# Fitting a nanobody to a BrnT family toxin

The nanobody covers a largely hydrophobic stretch of β-sheet on its target, a BrnT family toxin from Burkholderiaceae, along with the toxin's N-terminus and neighbouring loops that carry several charged side chains. All structures and outcomes here are computed rather than measured, with each change judged by how a prediction rates the interface.

Target sequence: MEIEFDPAKDAGNRRKHGVSLAVAAELNWRAAQVEADDRFDYEEDRFIGYAPLGERVYCVAFTYRGDAVRIISLRKANRREVQRYEQQT

Starting binder sequence: EVQLVESGGGLVQPGGSLRLSCAASGFFIVLYNMAWYRQAPGKGRELVAGITLNSTIKYADSVKGRFTISRDNAKNTLYLQMNSLRPEDTAVYYCAAGSPGSNDLTDAKHWGQGTLVTVSS

Computed backbone of the complex, before any changes:
Amino acid sequence: MEIEFDPAKDAGNRRKHGVSLAVAAELNWRAAQVEADDRFDYEEDRFIGYAPLGERVYCVAFTYRGDAVRIISLRKANRREVQRYEQQT
Amino acid sequence: EVQLVESGGGLVQPGGSLRLSCAASGFFIVLYNMAWYRQAPGKGRELVAGITLNSTIKYADSVKGRFTISRDNAKNTLYLQMNSLRPEDTAVYYCAAGSPGSNDLTDAKHWGQGTLVTVSS
Repeated sequence: MEIEFDPAKDAGNRRKHGVSLAVAAELNWRAAQVEADDRFDYEEDRFIGYAPLGERVYCVAFTYRGDAVRIISLRKANRREVQRYEQQT
Repeated sequence: EVQLVESGGGLVQPGGSLRLSCAASGFFIVLYNMAWYRQAPGKGRELVAGITLNSTIKYADSVKGRFTISRDNAKNTLYLQMNSLRPEDTAVYYCAAGSPGSNDLTDAKHWGQGTLVTVSS
């Protein structure tokens, strides 16, 4: 699987959330739950994934560019998101 | 390397059942629209069933009510449960992966080698 990201967005994500977008390649995607992100009227289709890395669940926002998964943001999931993820696992 | 490997085909009598499996490697099926196609001898390849990453499911009219598509993301495996099989279901069945965000399941980018299903008395 090919993962890509914008270096400027990666810098912003590290500043805001303390994690590099490159960490998305280490997520356990086999255990991921994915849904369409329709919170805003984006210029392109976006998706939200909840996937574990170690003992923590992360929330990854992404889109597709050709065969690549383009990472927009990555953060730890909040308590409600973890509970929802665990109920659906 | 991206691979799709189908299994579960075989010879079955009319009215019988088979379960096809498609093991994926090199990518995660949760991130893609997935589908089953089939090709009967002398005919073109046709969509049988598809499932999008949002879990929307579509079936060909000829199989509705008899076939069920499903997936197990943890095993990275797509399934097709085929019930009430008929001789006209005889075909090579292919697993395919398409682009996410597309409404067109015919936009398959990766294909398996196929598994033969023969429905005969």

Numbering is sequential along each chain and follows no antibody scheme. Each round modifies the baseline, meaning the best binder so far, and is compared with it.

## 1. Position 100

We begin in the binder's CDR3 with phenylalanine in place of Pro100, which rests against target Tyr64. The predicted effect is negative, and proline stays.

Phenylalanine reaches target Tyr64 and the whole stretch from Gly66 to Val69, but binder Asn54 loses its hydrogen bond to the backbone of target Ala36. Accommodating a large ring here may disturb the fit elsewhere.

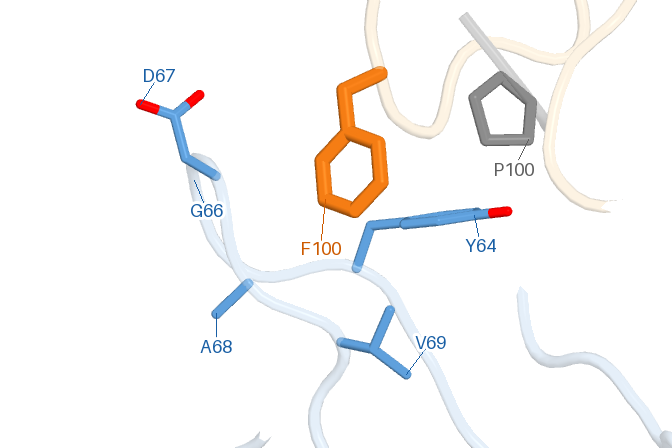
Phenylalanine (orange) in place of Pro100 (gray), with the old binder overlaid on the new pose and target Tyr64 and Gly66 to Val69 in blue. In every panel, a dashed line is a polar contact in that particular model; the text goes by what most predictions agree on, which may be fewer bonds.

## 2. Positions 31 and 100

This round combines lysine in place of Leu31 with glutamine in place of Pro100. The CDR1 leucine contacts target Met1, Trp29, Phe62 and Tyr64, and its backbone hydrogen-bonds to Tyr64, which the proline also touches. Together they have a strongly negative predicted effect, and both are dropped.

The variant cannot be placed reliably on the target. A charge among those hydrophobic residues is a plausible cause, though glutamine may share the blame.

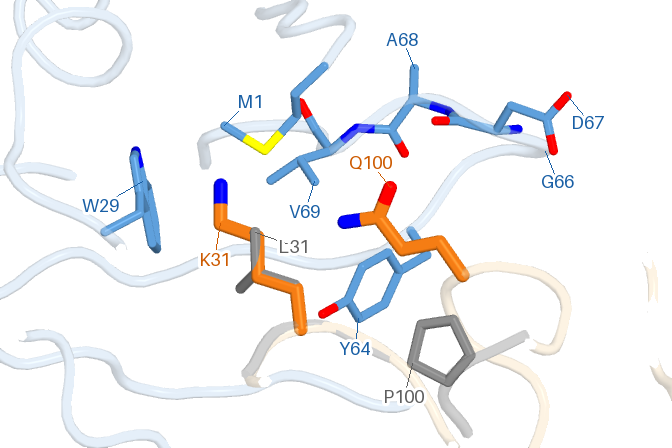
Lysine in place of Leu31 and glutamine in place of Pro100, overlaid on the earlier pose near target Met1, Trp29 and Tyr64.

## 3. Position 53

In CDR2 comes aspartate in place of Leu53, which lies on target Val34 and Phe47. The predicted effect is sharply negative, so the baseline stands.

No dependable binding geometry emerges. A carboxylate would probably have to shed water against these nonpolar side chains with no polar partner to compensate.

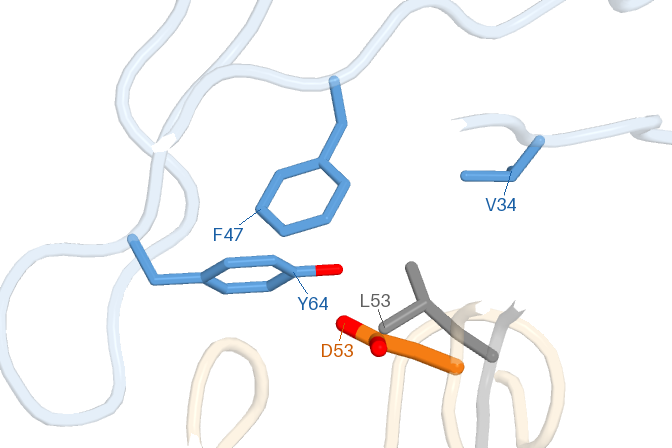
Aspartate in place of Leu53, overlaid on the earlier pose beside target Val34, Phe47 and Tyr64.

## 4. Position 101

Next is tyrosine in place of Gly101, a CDR3 residue that only grazes target Asp45 and Phe47. The predicted effect is roughly neutral, and glycine remains.

The tyrosine lies against target Asp45, Phe47 and Tyr64, and hydrogen-bonds to Thr63 and the Tyr64 backbone. The contacts do not explain why so much added interaction brings no gain.

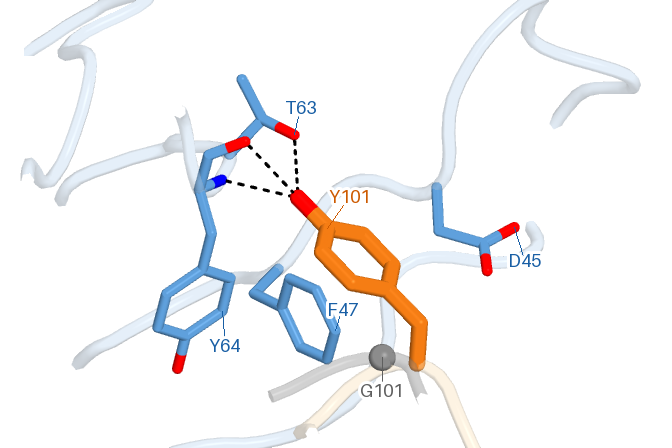
Tyrosine in place of Gly101, with target Asp45, Phe47, Thr63 and Tyr64.

## 5. Positions 53 and 100

Here we have tyrosine in place of Leu53, which sits on target Val34 and Phe47, and glycine in place of Pro100, which sits on target Tyr64. The predicted effect is strongly positive, and both changes enter the baseline.

Tyr53 keeps the leucine's partners, while Gly100 hardly reaches target Tyr64. Binder Tyr32 now meets target Tyr64 and hydrogen-bonds to the Asp67 backbone, although binder Leu31 loses some packing and Asn54 its hydrogen bond. A smaller, more flexible residue in CDR3 may let the loops settle differently, but this round cannot separate the two changes.

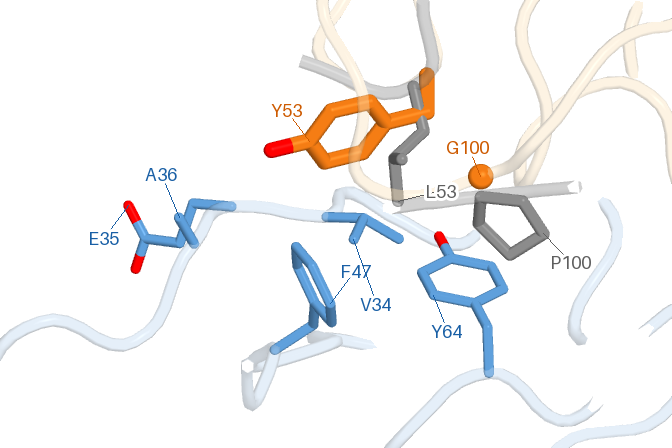
Tyrosine in place of Leu53 and glycine in place of Pro100, with target Val34, Phe47 and Tyr64.

## 6. Position 53

Proline in place of Tyr53 removes the aromatic ring lying on target Val34 and Phe47. The prediction is essentially unchanged, so tyrosine is retained.

Proline only brushes target Val34 and Tyr64, while binder Leu31 regains target Phe62 and binder Asn54 meets target Glu35. Either the tyrosine ring contributes little, or these adjustments make up for it.

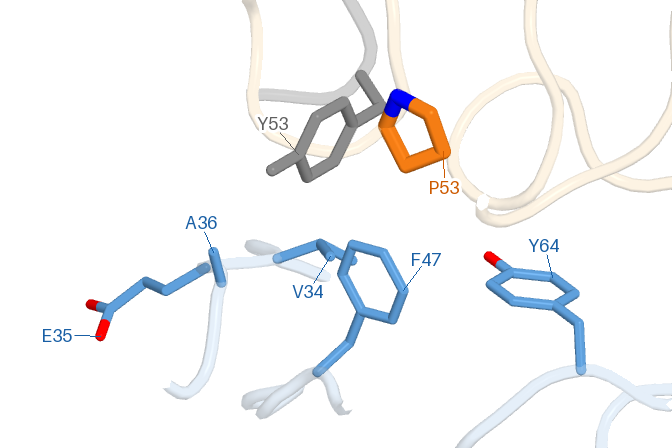
Proline in place of Tyr53, near target Val34, Glu35, Phe47 and Tyr64.

## 7. Position 32

The change is aspartate in place of Tyr32, a CDR1 residue that touches target Tyr64 and Asp67 and hydrogen-bonds to the latter's backbone. Its predicted effect is heavily negative, and it is discarded.

The binder's placement becomes uncertain. Losing the tyrosine's contacts while setting one carboxylate beside another is a likely explanation.

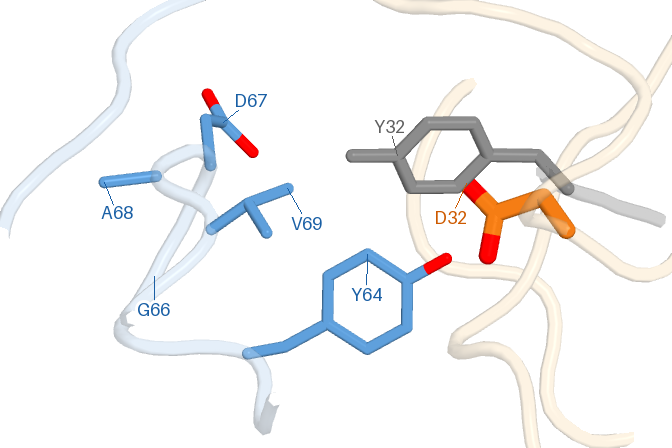
Aspartate in place of Tyr32, with target Tyr64 and Gly66 to Val69.

## 8. Position 53

Now we have valine in place of Tyr53, over target Val34 and Phe47. The predicted effect is positive, and valine is carried forward.

It reaches the same two residues with a much smaller side chain. In CDR1, binder Gly26 gains a backbone hydrogen bond to target Met1, and binder Val30 shifts onto target Trp29 and Val34. A compact hydrophobic group may cover this patch while leaving the neighbouring loop room to settle.

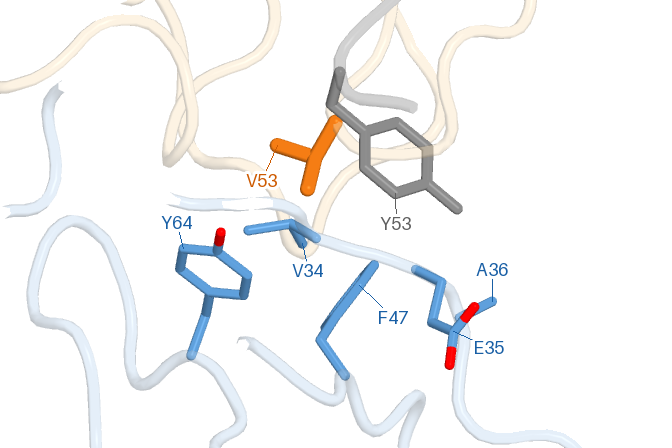
Valine in place of Tyr53, with target Val34, Ala36 and Phe47.

## 9. Position 28

Glutamine in place of Phe28 alters a CDR1 residue nestled against target Met1, Trp29 and Arg30. This has a negative predicted effect, so phenylalanine stays.

Glutamine still touches target Met1 and Trp29 and forms a hydrogen bond to Arg30. That bond apparently does not repay the loss of an aromatic face against methionine and tryptophan.

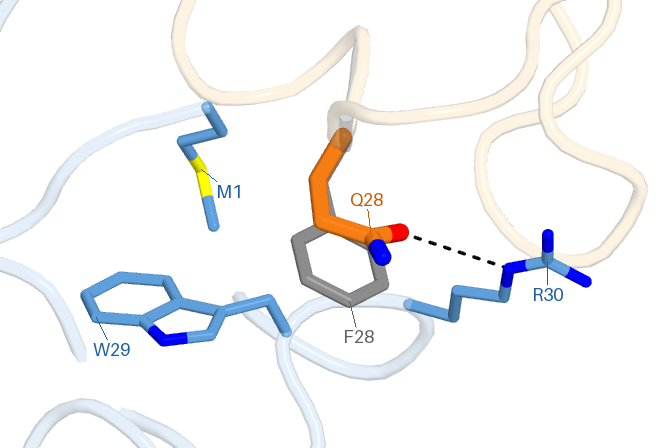
Glutamine in place of Phe28, with target Met1, Trp29 and Arg30.

## 10. Position 54

Back in CDR2 is valine in place of Asn54, which in this baseline only skims target Glu35, Ala36 and Phe47. The predicted effect comes out positive, making this the new baseline.

Valine packs against all three. With the asparagine's original hydrogen bond already gone, a nonpolar side chain probably makes better use of the surface around target Ala36 and Phe47.

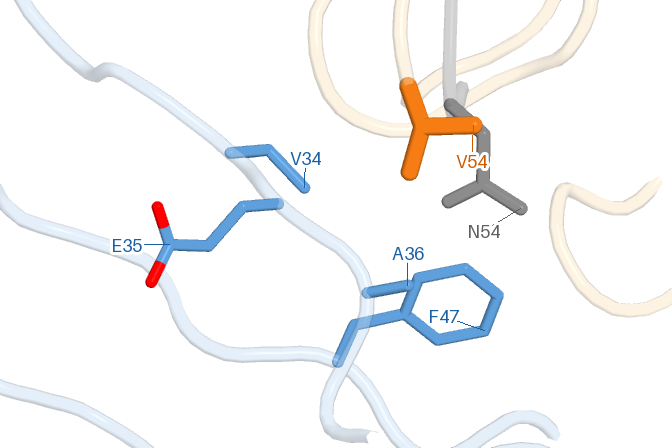
Valine in place of Asn54, with target Val34, Glu35, Ala36 and Phe47.

## 11. Position 28

This round puts tryptophan in place of Phe28, whose partners are target Met1, Trp29 and Arg30. The predicted effect is large and negative, and the baseline holds.

Tryptophan keeps those partners, but its neighbours suffer: binder Phe27, Val30 and Leu31 lose contact with target Met1, Trp29 and Val69, respectively. The larger ring seems to push the rest of CDR1 out of position.

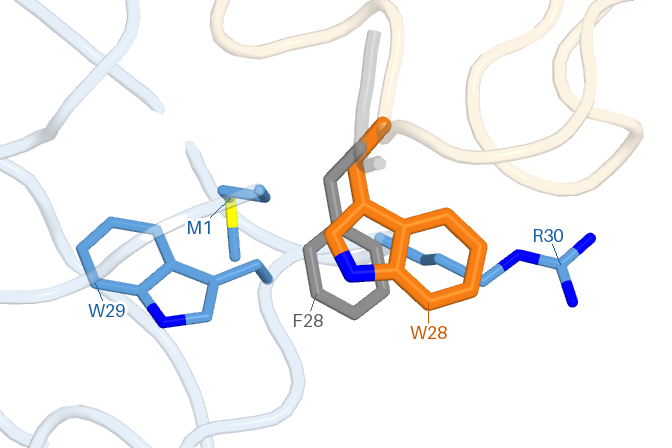
Tryptophan in place of Phe28, beside target Met1, Trp29 and Arg30.

## 12. Positions 53 and 54

Isoleucine in place of Val53 comes with alanine in place of Val54. Both valines contact target Phe47, and the second also covers Glu35 and Ala36. For the pair, the predicted effect is negative, and neither is kept.

Isoleucine spreads over target Val34, Phe47 and Tyr64, whereas alanine makes no consistent contact. Lost packing at binder position 54 may be the cost, although extra bulk at 53 could also matter.

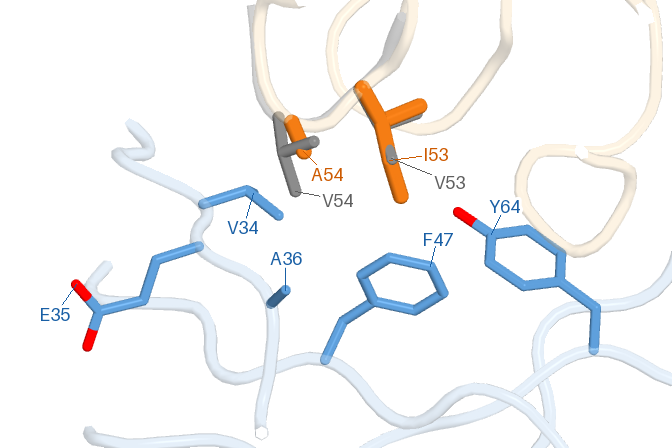
Isoleucine in place of Val53 and alanine in place of Val54, with target Val34, Glu35, Ala36, Phe47 and Tyr64.

## 13. Positions 30 and 31

CDR1 receives isoleucine in place of Val30 and tyrosine in place of Leu31. The valine touches target Trp29 and Ala32, and the leucine sits among target Met1, Trp29, Phe62 and Val69. A strongly negative predicted effect leaves the baseline as it is.

There is no trustworthy pose to inspect. Enlarging adjacent side chains may overcrowd a close fit, but either change could be responsible.

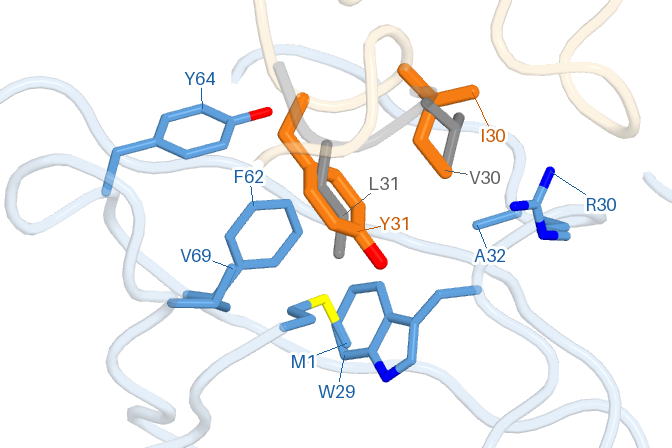
Isoleucine in place of Val30 and tyrosine in place of Leu31, with target Met1, Trp29, Ala32, Phe62 and Val69.

## 14. Positions 26 and 32

Serine in place of Gly26 is paired with arginine in place of Tyr32. The glycine shares a backbone hydrogen bond with target Met1, while the tyrosine touches target Met1 and Asp67 and bonds to the Asp67 backbone. The predicted effect is about neutral, and neither change is adopted.

Serine loses the bond and merely grazes target Glu2. Arginine keeps the hydrogen bond to target Asp67 and forms salt bridges with it and Glu2. A positive charge appears tolerable at this acidic edge, though a gain at one position could mask a loss at the other.

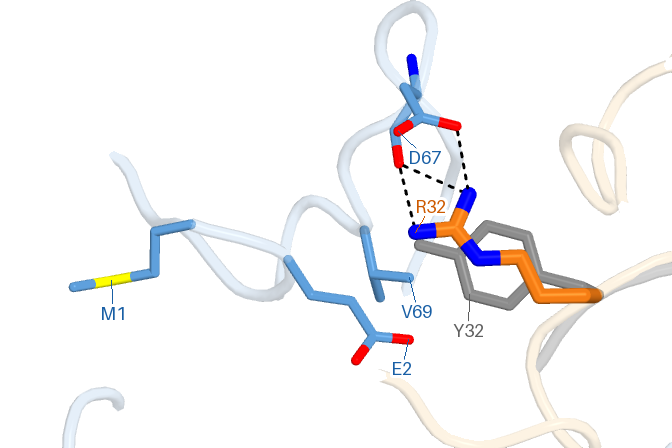
Arginine in place of Tyr32, with target Met1, Glu2, Asp67 and Val69.

## 15. Position 100

Proline in place of Gly100 restores the starting residue where glycine makes only glancing contact with target Phe47 and Tyr64. The predicted effect is steeply negative, so glycine stays.

Proline presses on target Tyr64 and Asp67, and CDR3 gains a hydrogen bond and a salt bridge. However, binder Phe27 and Leu31 lose packing contacts, and binder Tyr32 loses its bond to target Asp67. Proline seems to engage CDR3 at the expense of CDR1, which suggests that glycine supplies much of the gain in round 5.

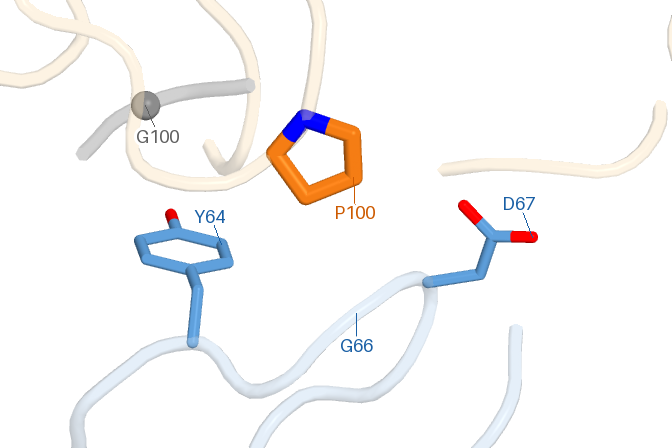
Proline in place of Gly100, with the old binder overlaid on the new pose near target Tyr64, Gly66 and Asp67.

## 16. Position 31

Threonine in place of Leu31 changes the side chain surrounded by target Met1, Trp29, Phe62 and Val69. The predicted effect is negative by a wide margin, and leucine is kept.

Threonine retains target Met1, Trp29 and the backbone hydrogen bond to Tyr64, but misses Phe62 and Val69. Binder Tyr32 also loses its hold on target Asp67. The shorter, more polar side chain probably underfills this hydrophobic pocket.

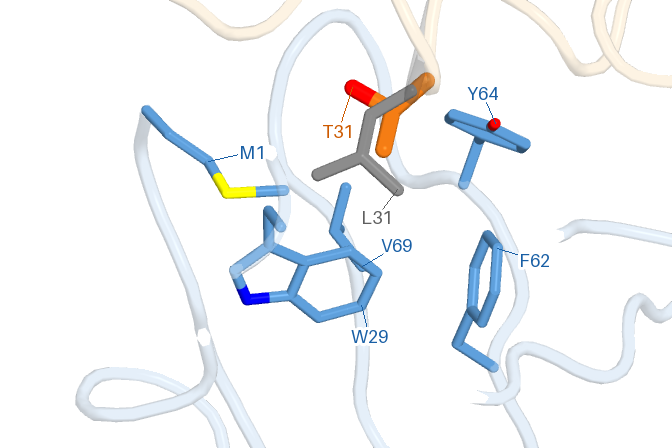
Threonine in place of Leu31, with target Met1, Trp29, Phe62, Tyr64 and Val69.

## What the target asks of a binder

The best design is the one from round 10, with valine in place of Leu53, valine in place of Asn54 and glycine in place of Pro100. Its predicted interface is confident and ranks far above that of the start.

Final binder sequence: EVQLVESGGGLVQPGGSLRLSCAASGFFIVLYNMAWYRQAPGKGRELVAGITVVSTIKYADSVKGRFTISRDNAKNTLYLQMNSLRPEDTAVYYCAAGSGGSNDLTDAKHWGQGTLVTVSS

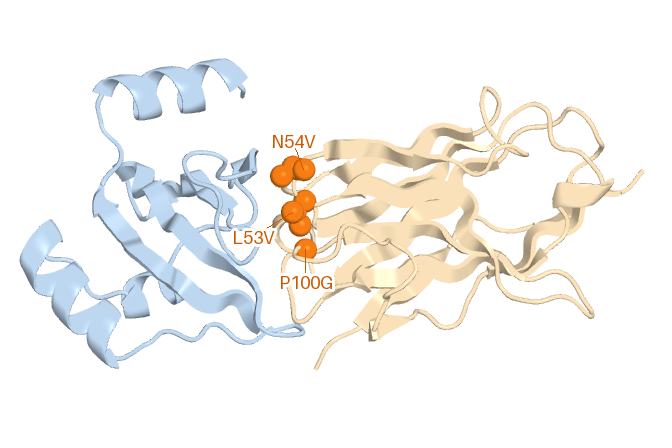
The whole final complex, with the target pale blue, the binder pale orange and the side chains that differ from the start as orange spheres.

The predictions favor an interface anchored by a closely fitted CDR1. Binder position 28 does best with phenylalanine against target Met1, Trp29 and Arg30, and position 31 with leucine reaching Phe62 and Val69. The larger or more polar replacements tried at these sites all appear in poorer designs. Binder position 32 suits tyrosine, or possibly arginine, beside target Asp67.

In CDR2, the predictions prefer compact hydrophobic side chains at 53 and 54, with valines covering target Phe47 and the adjacent strand. In CDR3 they prefer glycine at 100, apparently because it lets CDR1 seat well.

They disfavor aspartate at binder positions 32 and 53, and proline or phenylalanine at 100. Extra contact alone earns little here, so a new side chain is best judged by what happens to the whole modelled interface, especially CDR1.